# Reading mutations in a minibinder against a methyltransferase-family protein

The target is the methylated-DNA-[protein]-cysteine S-methyltransferase DNA binding domain-containing protein.

Target sequence: MYDIEPVFYQHVVKLIRSIPEGKVATYGQIAEYAGNPRAARQVSYILHSSSEKENLPWQRVINSKGRISMKRGRGYELQKTLLEDEGIVFDEEDGIDLKRFLWQPYSGSR

Starting binder sequence: NRALVEALRRFARSLRIRSPNTRRALRVLRRWIREFARSAGNEAAIERLVGFAQALNFFVTGGRPLRLVWENGRLKLEYDDDFFDD

Here is the predicted structure of the unmutated complex.
Amino acid sequence: MYDIEPVFYQHVVKLIRSIPEGKVATYGQIAEYAGNPRAARQVSYILHSSSEKENLPWQRVINSKGRISMKRGRGYELQKTLLEDEGIVFDEEDGIDLKRFLWQPYSGSR
Amino acid sequence: NRALVEALRRFARSLRIRSPNTRRALRVLRRWIREFARSAGNEAAIERLVGFAQALNFFVTGGRPLRLVWENGRLKLEYDDDFFDD
Repeated sequence: MYDIEPVFYQHVVKLIRSIPEGKVATYGQIAEYAGNPRAARQVSYILHSSSEKENLPWQRVINSKGRISMKRGRGYELQKTLLEDEGIVFDEEDGIDLKRFLWQPYSGSR
Repeated sequence: NRALVEALRRFARSLRIRSPNTRRALRVLRRWIREFARSAGNEAAIERLVGFAQALNFFVTGGRPLRLVWENGRLKLEYDDDFFDD
């Protein structure tokens, strides 16, 4: 699924760039806010292919279980270190407490 | 292990980094290389450093399926399409 609508791409890039230091977002959250809640895999593809050219804080995007999705030995340790440097705390199971750290750009939304 | 430290430093200098976020990640890699150079080192530390450098290369190249391999005193890039298991 690599045919990405330009408007969706632009929205994803803008949303990811806006995630504050010390907060995280999920792939599904970004997909939903960008206008296609079923497109979490496209968000992942955009991160992997475009983070350097778009200067994205890709480390701030994690899965809905509050965990890093990159494989150990392939990028997990880099992402974890970058997030810890930003003040994210990992529990003993390497999970991130989303109640504490999930970015809520539309706080007050109910 | 001086040979790995030298190879990783050369690799880090070769990266064409344009984004501030990737420069931040490179600083982390350089910190870990320094820490490894001061330690006794072990296989787990080597794998972590090589994986870290591999991840930087992955993002810098826009997701090119290349992995770093430390083998016989050499640091190499090899094609590895098994990388994308999603």

Nothing here is measured in a lab: every structure is computed, and each effect is a prediction model's judgment of the interface.

## Step 1: Ala55 to Gly and Phe59 to Ile

Problem: In binder helix 3, Ala55 grazes target Arg74, Gly75 and Leu78, while Phe59 rests against target His48, Trp58 and Met70. What happens when both shrink?

Solution: The predicted effect is positive. Gly55 keeps the same faint contacts, and Ile59 retains only Trp58. Less bulk may let the helix settle more comfortably, though neither mutation is tested alone. This variant becomes the parent, the design on which further mutations are made.

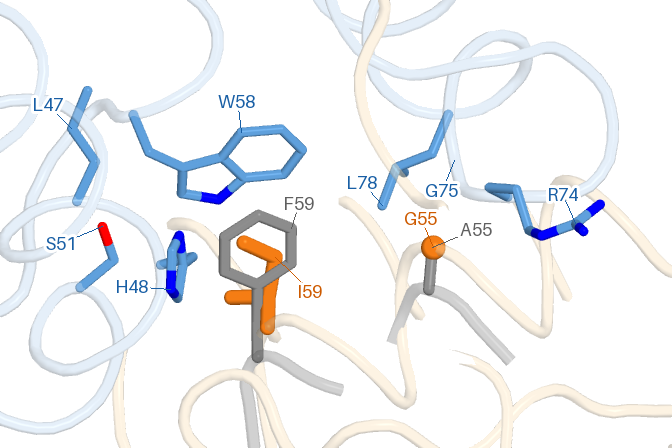
Phe59 to Ile and Ala55 to Gly, with old side chains gray, new ones orange, and target residues including His48, Trp58 and Leu78 blue. Each close-up shows one of several predicted models, with close polar atoms joined by dashes; a bond that most other predictions lack is treated as absent in the text.

## Step 2: Val28 to Tyr and Gly51 to Gln

Problem: Val28 in binder helix 2 brushes target Thr81 and Asp85, and Gly51 in helix 3 skims target Gly73, Arg74, Gly75 and Glu77. How do larger residues fare?

Solution: The variant is far less likely to bind, by the model. Tyr28 hydrogen-bonds to target Asp85 and Gln51 meets Gly73, but binder Gln54 and Arg67 lose target Arg74. Added bulk may shift the binder off that loop.

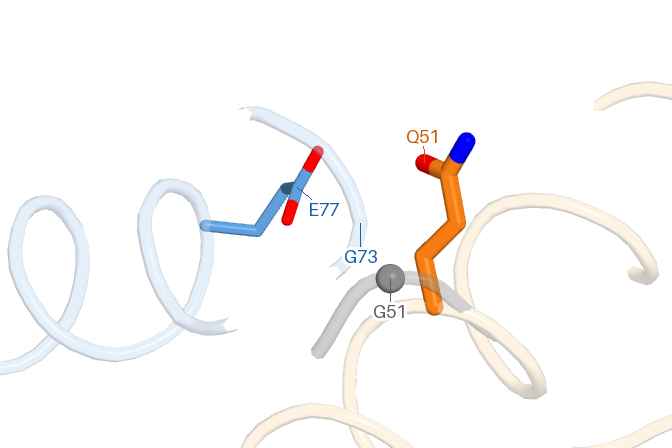
Gly51 to Gln beside target Gly73 and Glu77.

## Step 3: Ala25 to Val and Phe84 to Tyr

Problem: Ala25 in binder helix 2 touches target Leu82, and Phe84 in the tail loop lies against target His48, Ser69 and Met70. What does slightly enlarging each do?

Solution: The pair is predicted to destabilize the complex greatly. Val25 adds target Leu78, but Tyr84 keeps only Ser69, and binder Phe83 loses its backbone hydrogen bond to target Lys71. The hydroxyl may displace the tail, or valine may crowd the helices.

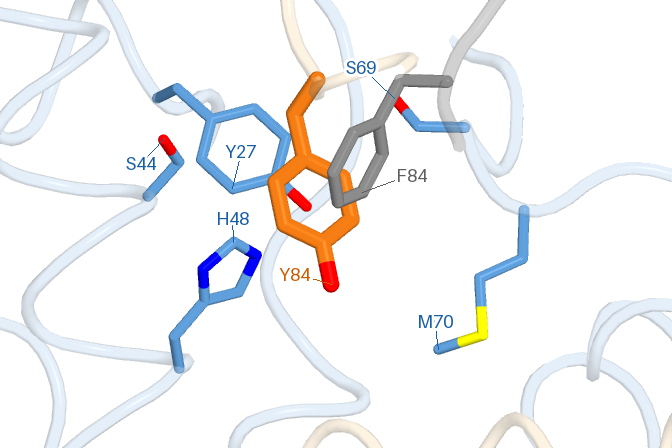
Phe84 to Tyr near target His48, Ser69 and Met70, with the old binder overlaid on the new pose.

## Step 4: Asn21 to Glu and Gly51 to Asp

Problem: Asn21 in binder helix 2 hydrogen-bonds to target Gln59 and the Leu56 backbone, while Gly51 skims the target's Arg74 loop. Do acids suit these positions?

Solution: The predicted effect is neutral, so the parent stays. Asp51 hydrogen-bonds to the target backbone at Gly73, Gly75, Tyr76 and Glu77. Binder Glu21 keeps Gln59 but loses Leu56 and approaches target Glu86, where repulsion may cancel any gain.

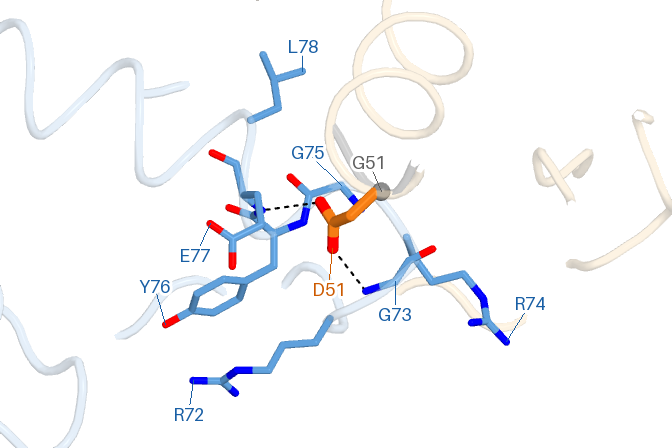
Gly51 to Asp along the target stretch from Arg72 to Leu78.

## Step 5: Arg18 to Lys and Phe52 to Tyr

Problem: Binder loop residue Arg18 bonds through its backbone to target Glu52, and Phe52 in helix 3 covers target Glu77, Leu78 and Thr81. What do these conservative mutations do?

Solution: By the model, binding is about as likely as before. Lys18 keeps the backbone bond and Tyr52 covers the same patch, probably because neither contact depends on the altered atoms.

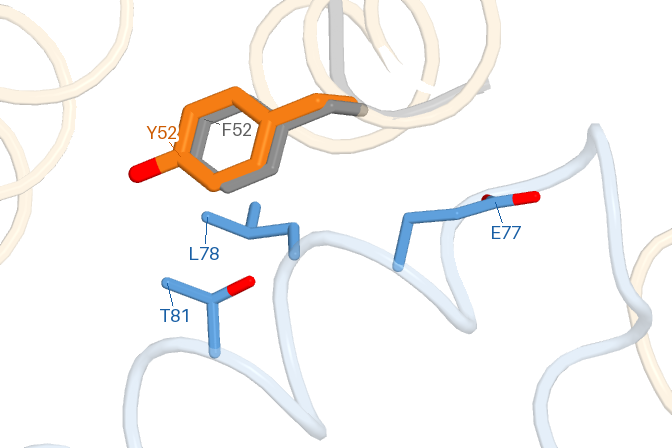
Phe52 to Tyr against target Glu77, Leu78 and Thr81.

## Step 6: Ile59 to Leu and Asp85 to Lys

Problem: Binder Ile59 touches target Trp58. In the binder's tail, Asp85 pairs backbones with target Ser69 and leans on Lys71. What follows from an isomer swap and a charge reversal?

Solution: The predicted effect is negative. Leu59 still touches Trp58, and Lys85 makes a backbone bond to Lys71, but the Ser69 pairing goes, as does binder Asp82's salt bridge to Lys71. A positive charge near that target lysine plausibly unsettles the tail, although leucine may contribute.

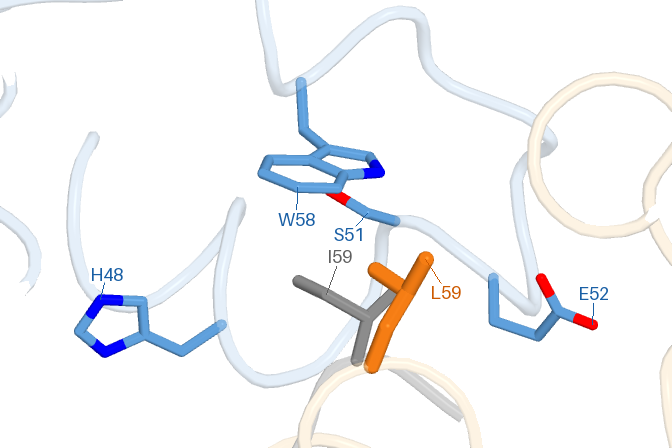
Ile59 to Leu near target His48 and Trp58.

## Step 7: Phe52 to Tyr

Problem: Binder Phe52 lies across target Glu77, Leu78 and Thr81. What does tyrosine do by itself?

Solution: Predicted stability is essentially unchanged. The ring keeps its partners, and binder Leu56 picks up target Leu78. The hydroxyl forms no hydrogen bond to the target here, which may explain the indifference.

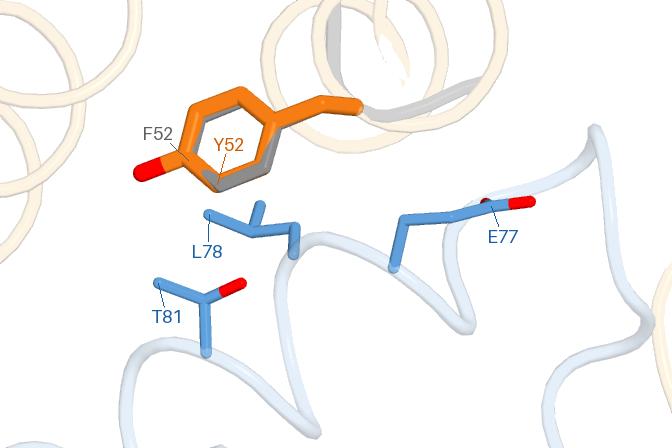
Phe52 to Tyr alone, with target Glu77, Leu78 and Thr81.

## Step 8: Gly55 to Tyr

Problem: Binder Gly55 makes only glancing contact with target Arg74, Gly75 and Leu78. How is an aromatic ring received here?

Solution: It is predicted to destabilize the complex. Tyr55 hydrogen-bonds to target His48 and reaches Trp58, Met70 and Gly75, yet binder Phe52 loses target Thr81 and binder Phe58 loses Met70. The ring seems to act as a wedge, gaining contacts at its neighbours' expense.

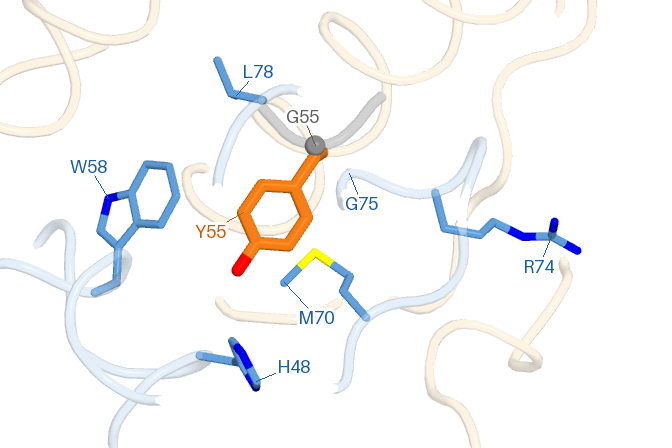
Gly55 to Tyr among target His48, Trp58, Met70 and Gly75.

## Step 9: Phe58 to His and Gly63 to Gln

Problem: Phe58 in binder helix 3 sits against target His48 and Met70, and loop residue Gly63 pairs backbones with His48. What do polar replacements do?

Solution: The predicted effect is strongly negative. His58 hydrogen-bonds to His48 but gives up Met70, while Gln63 holds no lasting contact. Losing the nonpolar contact, glycine's backbone flexibility, or both could be responsible.

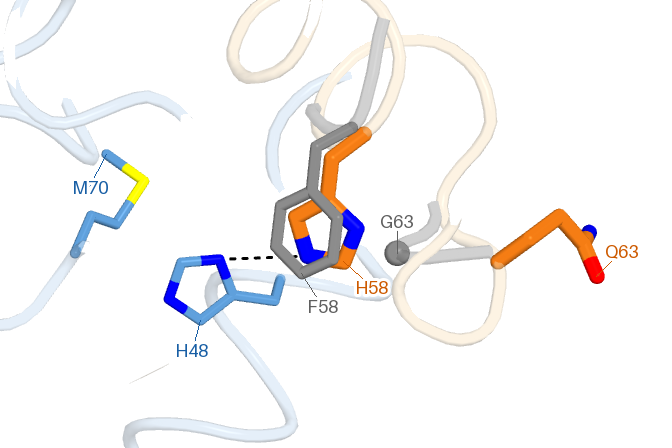
Phe58 to His and Gly63 to Gln beside target His48 and Met70.

## Step 10: Arg24 to Lys

Problem: Arg24 in binder helix 2 forms a salt bridge with target Glu86, close to target Arg60. Does the kind of positive side chain matter?

Solution: The model finds binding about equally likely. Lys24 has no steady partner, so losing the attraction to Glu86 may be offset by escaping repulsion from Arg60.

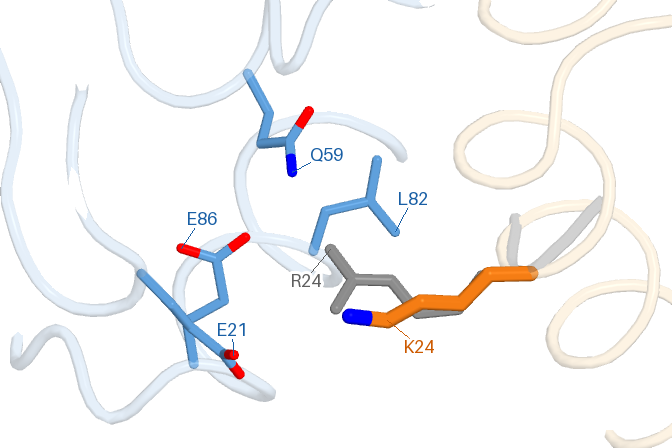
Arg24 to Lys near target Glu21, Leu82 and Glu86.

## Step 11: Phe58 to Leu and Gly62 to Ser

Problem: Binder Phe58 contacts target His48 and Met70, and Gly62 in the following loop grazes target His48 and Ser49. How do leucine and serine compare?

Solution: Binding becomes much less likely, by the model. Leu58 touches target Arg74 in place of His48 and Met70, and Ser62 meets Ser49. Together with step 9, this suggests that the phenyl ring matters, but both steps also replace a loop glycine.

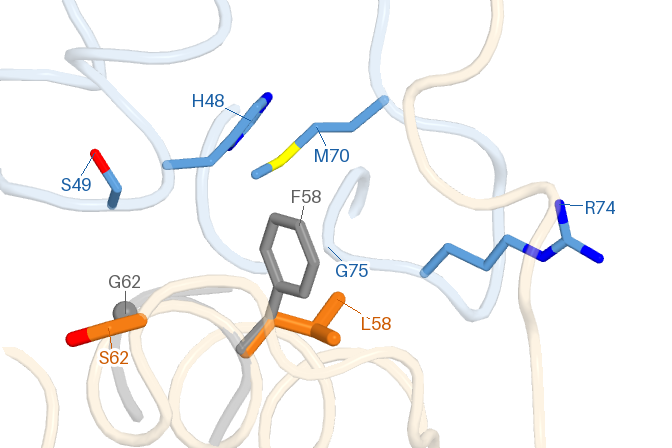
Phe58 to Leu and Gly62 to Ser with target His48, Ser49, Met70 and Arg74.

## Step 12: Gln54 to Thr

Problem: Gln54 in binder helix 3 rests on target Arg74. What does a shorter, branched side chain do?

Solution: This mutation is predicted to stabilize the complex. Thr54 keeps Arg74, binder Asp80 now also presses against it, and binder Gly51 pairs backbones with target Gly75. The compact residue probably lets the target loop approach more closely. Thr54 is carried into the parent.

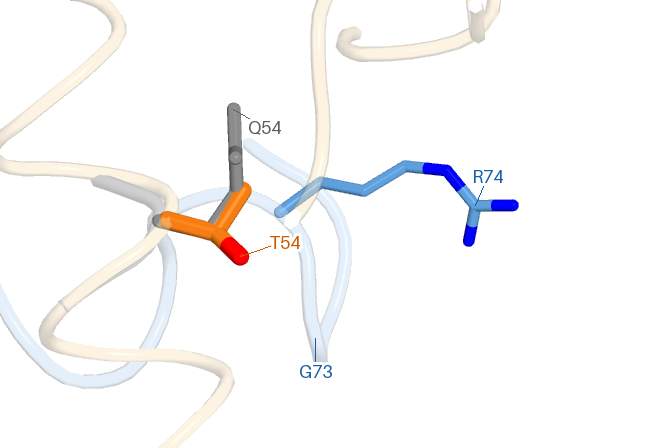
Gln54 to Thr beside target Gly73 and Arg74.

## Step 13: Pro20 to Leu and Gly63 to His

Problem: Pro20 opens binder helix 2 and brushes target Asn55, while Gly63 shares a backbone hydrogen bond with target His48. What happens when both are replaced?

Solution: The variant is less likely to bind, by the model. Leu20 gains a backbone bond to Asn55, but His63 touches His48 without the backbone pairing, and binder Gly51 loses its bond to target Gly75. As in step 9, the loop may need glycine, though losing proline's rigidity could also matter.

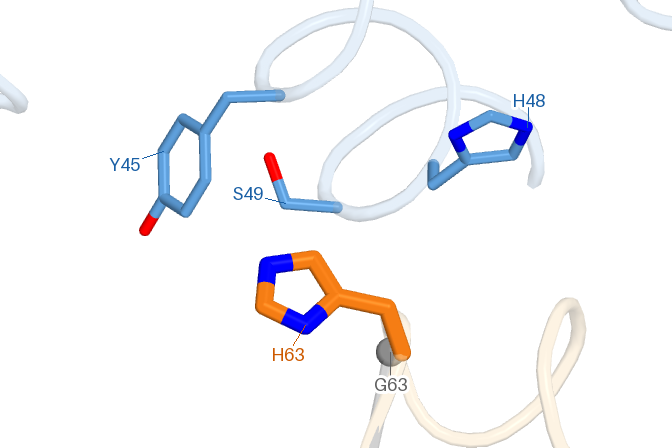
Gly63 to His near target Tyr45, His48 and Ser49.

## Step 14: Arg18 to Lys and Arg24 to Lys

Problem: Binder Arg18 touches target Glu52 and bonds to it through the backbone, while Arg24 bridges to target Glu86. What if both become lysine?

Solution: Little change is predicted. Lys18 preserves its contacts, and Lys24 only grazes Glu86. Neither position appears to need arginine's guanidinium group.

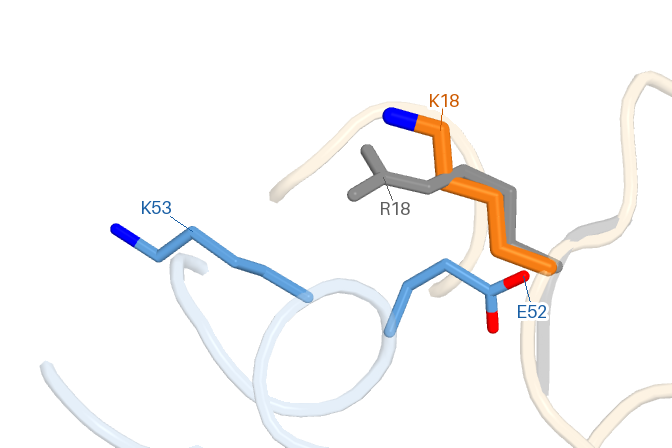
Arg18 to Lys beside target Glu52 and Lys53.

## Step 15: Asn21 to Gln and Arg24 to Lys

Problem: Binder Asn21 hydrogen-bonds to target Leu56 and Gln59, and Arg24 pairs with target Glu86 near Arg60. How do their close relatives perform?

Solution: The predicted effect is neutral. Gln21 trades those hydrogen bonds for contact with target Pro57, while Lys24 touches target Leu82 and bridges to target Asp85. This region seems to offer alternative partners of similar value.

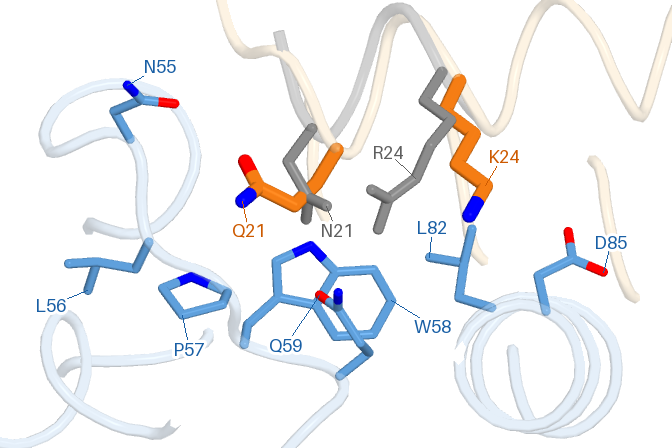
Asn21 to Gln and Arg24 to Lys with target Pro57, Gln59, Leu82 and Asp85.

## Step 16: Trp32 to Lys and Phe52 to Tyr

Problem: Trp32 in binder helix 2 leans on target Thr81, which binder Phe52 also touches, along with Glu77 and Leu78. What does changing both aromatics do?

Solution: The design is more likely to bind, by the model. Lys32 hardly reaches Thr81, while Tyr52 keeps the ring contacts and now hydrogen-bonds to it. Tyrosine alone is neutral in an earlier parent, so removing tryptophan may make room for the hydroxyl, or lysine may help independently. Both mutations join the parent.

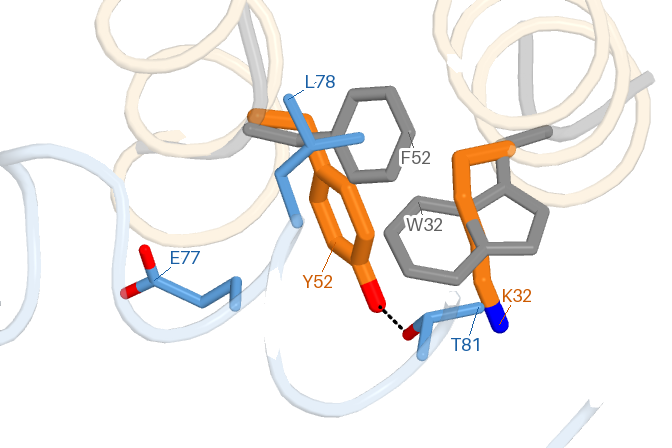
Phe52 to Tyr and Trp32 to Lys beside target Glu77, Leu78 and Thr81.

## Step 17: Tyr52 to His and Phe84 to Ile

Problem: Binder Tyr52 covers target Glu77 and Leu78 and bonds to Thr81, while Phe84 contacts target His48, Ser69 and Met70. How do smaller residues fare?

Solution: The complex is predicted to be about as stable. His52 keeps the Thr81 bond and adds one to the Glu77 backbone, and Ile84 retains phenylalanine's partners. A polar ring and a nonpolar tail residue apparently suffice.

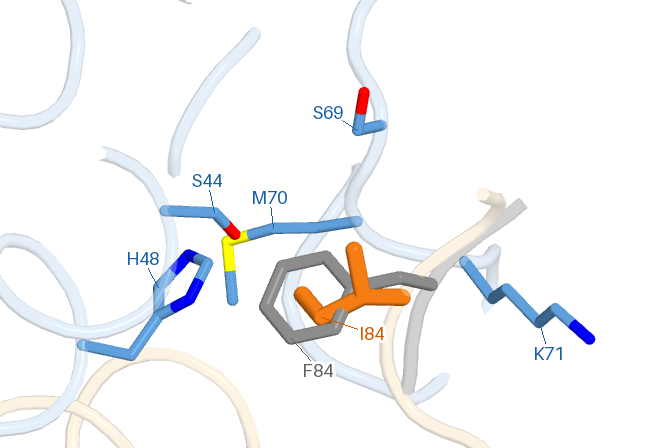
Phe84 to Ile among target His48, Ser69 and Met70.

## Step 18: Arg31 to Tyr

Problem: Arg31 in binder helix 2 forms a salt bridge with target Asp85. What does removing its charge do?

Solution: The predicted effect is negligible. Tyr31 finds no lasting partner, while binder Arg67 gains contact with target Arg74. The bridge may be worth little, as is common for ion pairs exposed to water.

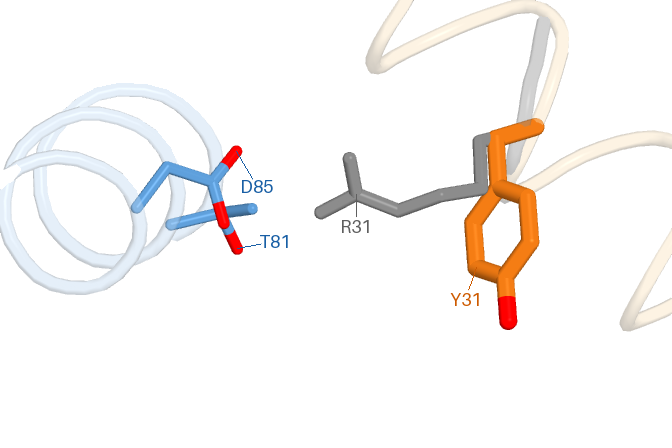
Arg31 to Tyr near target Thr81 and Asp85.

## Step 19: Ile17 to Leu

Problem: Binder loop residue Ile17 lightly touches target Glu52. Does moving the side chain's branch point matter?

Solution: By the model, binding is about as likely either way. Leu17 stays just as marginal, probably too peripheral for its shape to count.

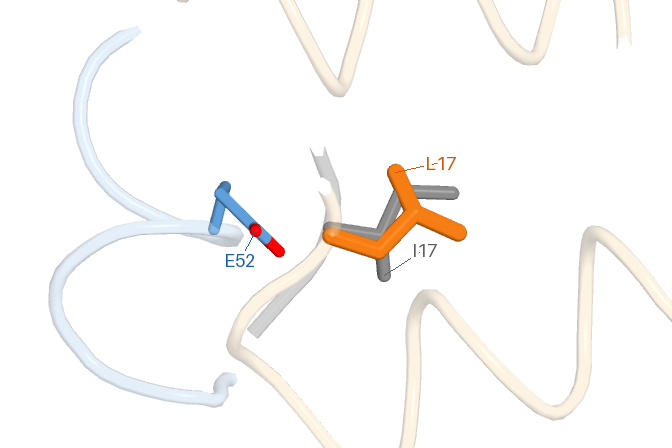
Ile17 to Leu beside target Glu52.

## The combined mutations and what the target wants

The highest-ranked design comes from step 16 and carries Trp32 to Lys, Phe52 to Tyr, Gln54 to Thr, Ala55 to Gly and Phe59 to Ile. By the model, it is far more likely to bind than the start, and its interface is confidently predicted.

Final binder sequence: NRALVEALRRFARSLRIRSPNTRRALRVLRRKIREFARSAGNEAAIERLVGYATGLNFIVTGGRPLRLVWENGRLKLEYDDDFFDD

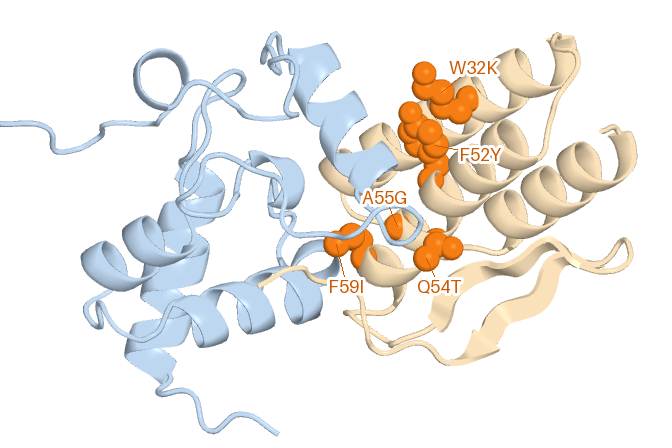
The whole final complex, with the target pale blue, the binder pale orange and side chains that differ from the start as orange spheres.

The predictions favor a binder helix 3 with compact Thr54 and Gly55 facing the target's Arg74 loop, Ile59 against target Trp58, and Phe58 across target His48 and Met70. Binder position 52 suits a ring that can hydrogen-bond to target Thr81, either tyrosine or histidine, accompanied by Lys32.

Beyond that helix, they favor binder Gly63 for backbone pairing with target His48, nonpolar phenylalanine or isoleucine at 84, and an acidic tail beside target Lys71 and Arg74. Binder positions 17, 18, 21, 24 and 31 tolerate the replacements tried.

They disfavor tyrosine at binder position 55. Paired mutations, where blame is less certain, also argue against extra bulk at 25 or 28, glutamine at 51, tyrosine at 84, lysine at 85, and replacing Phe58 or the glycines at 62 and 63. Throughout, a new hydrogen bond offers little predicted benefit when neighbouring contacts are displaced to make it.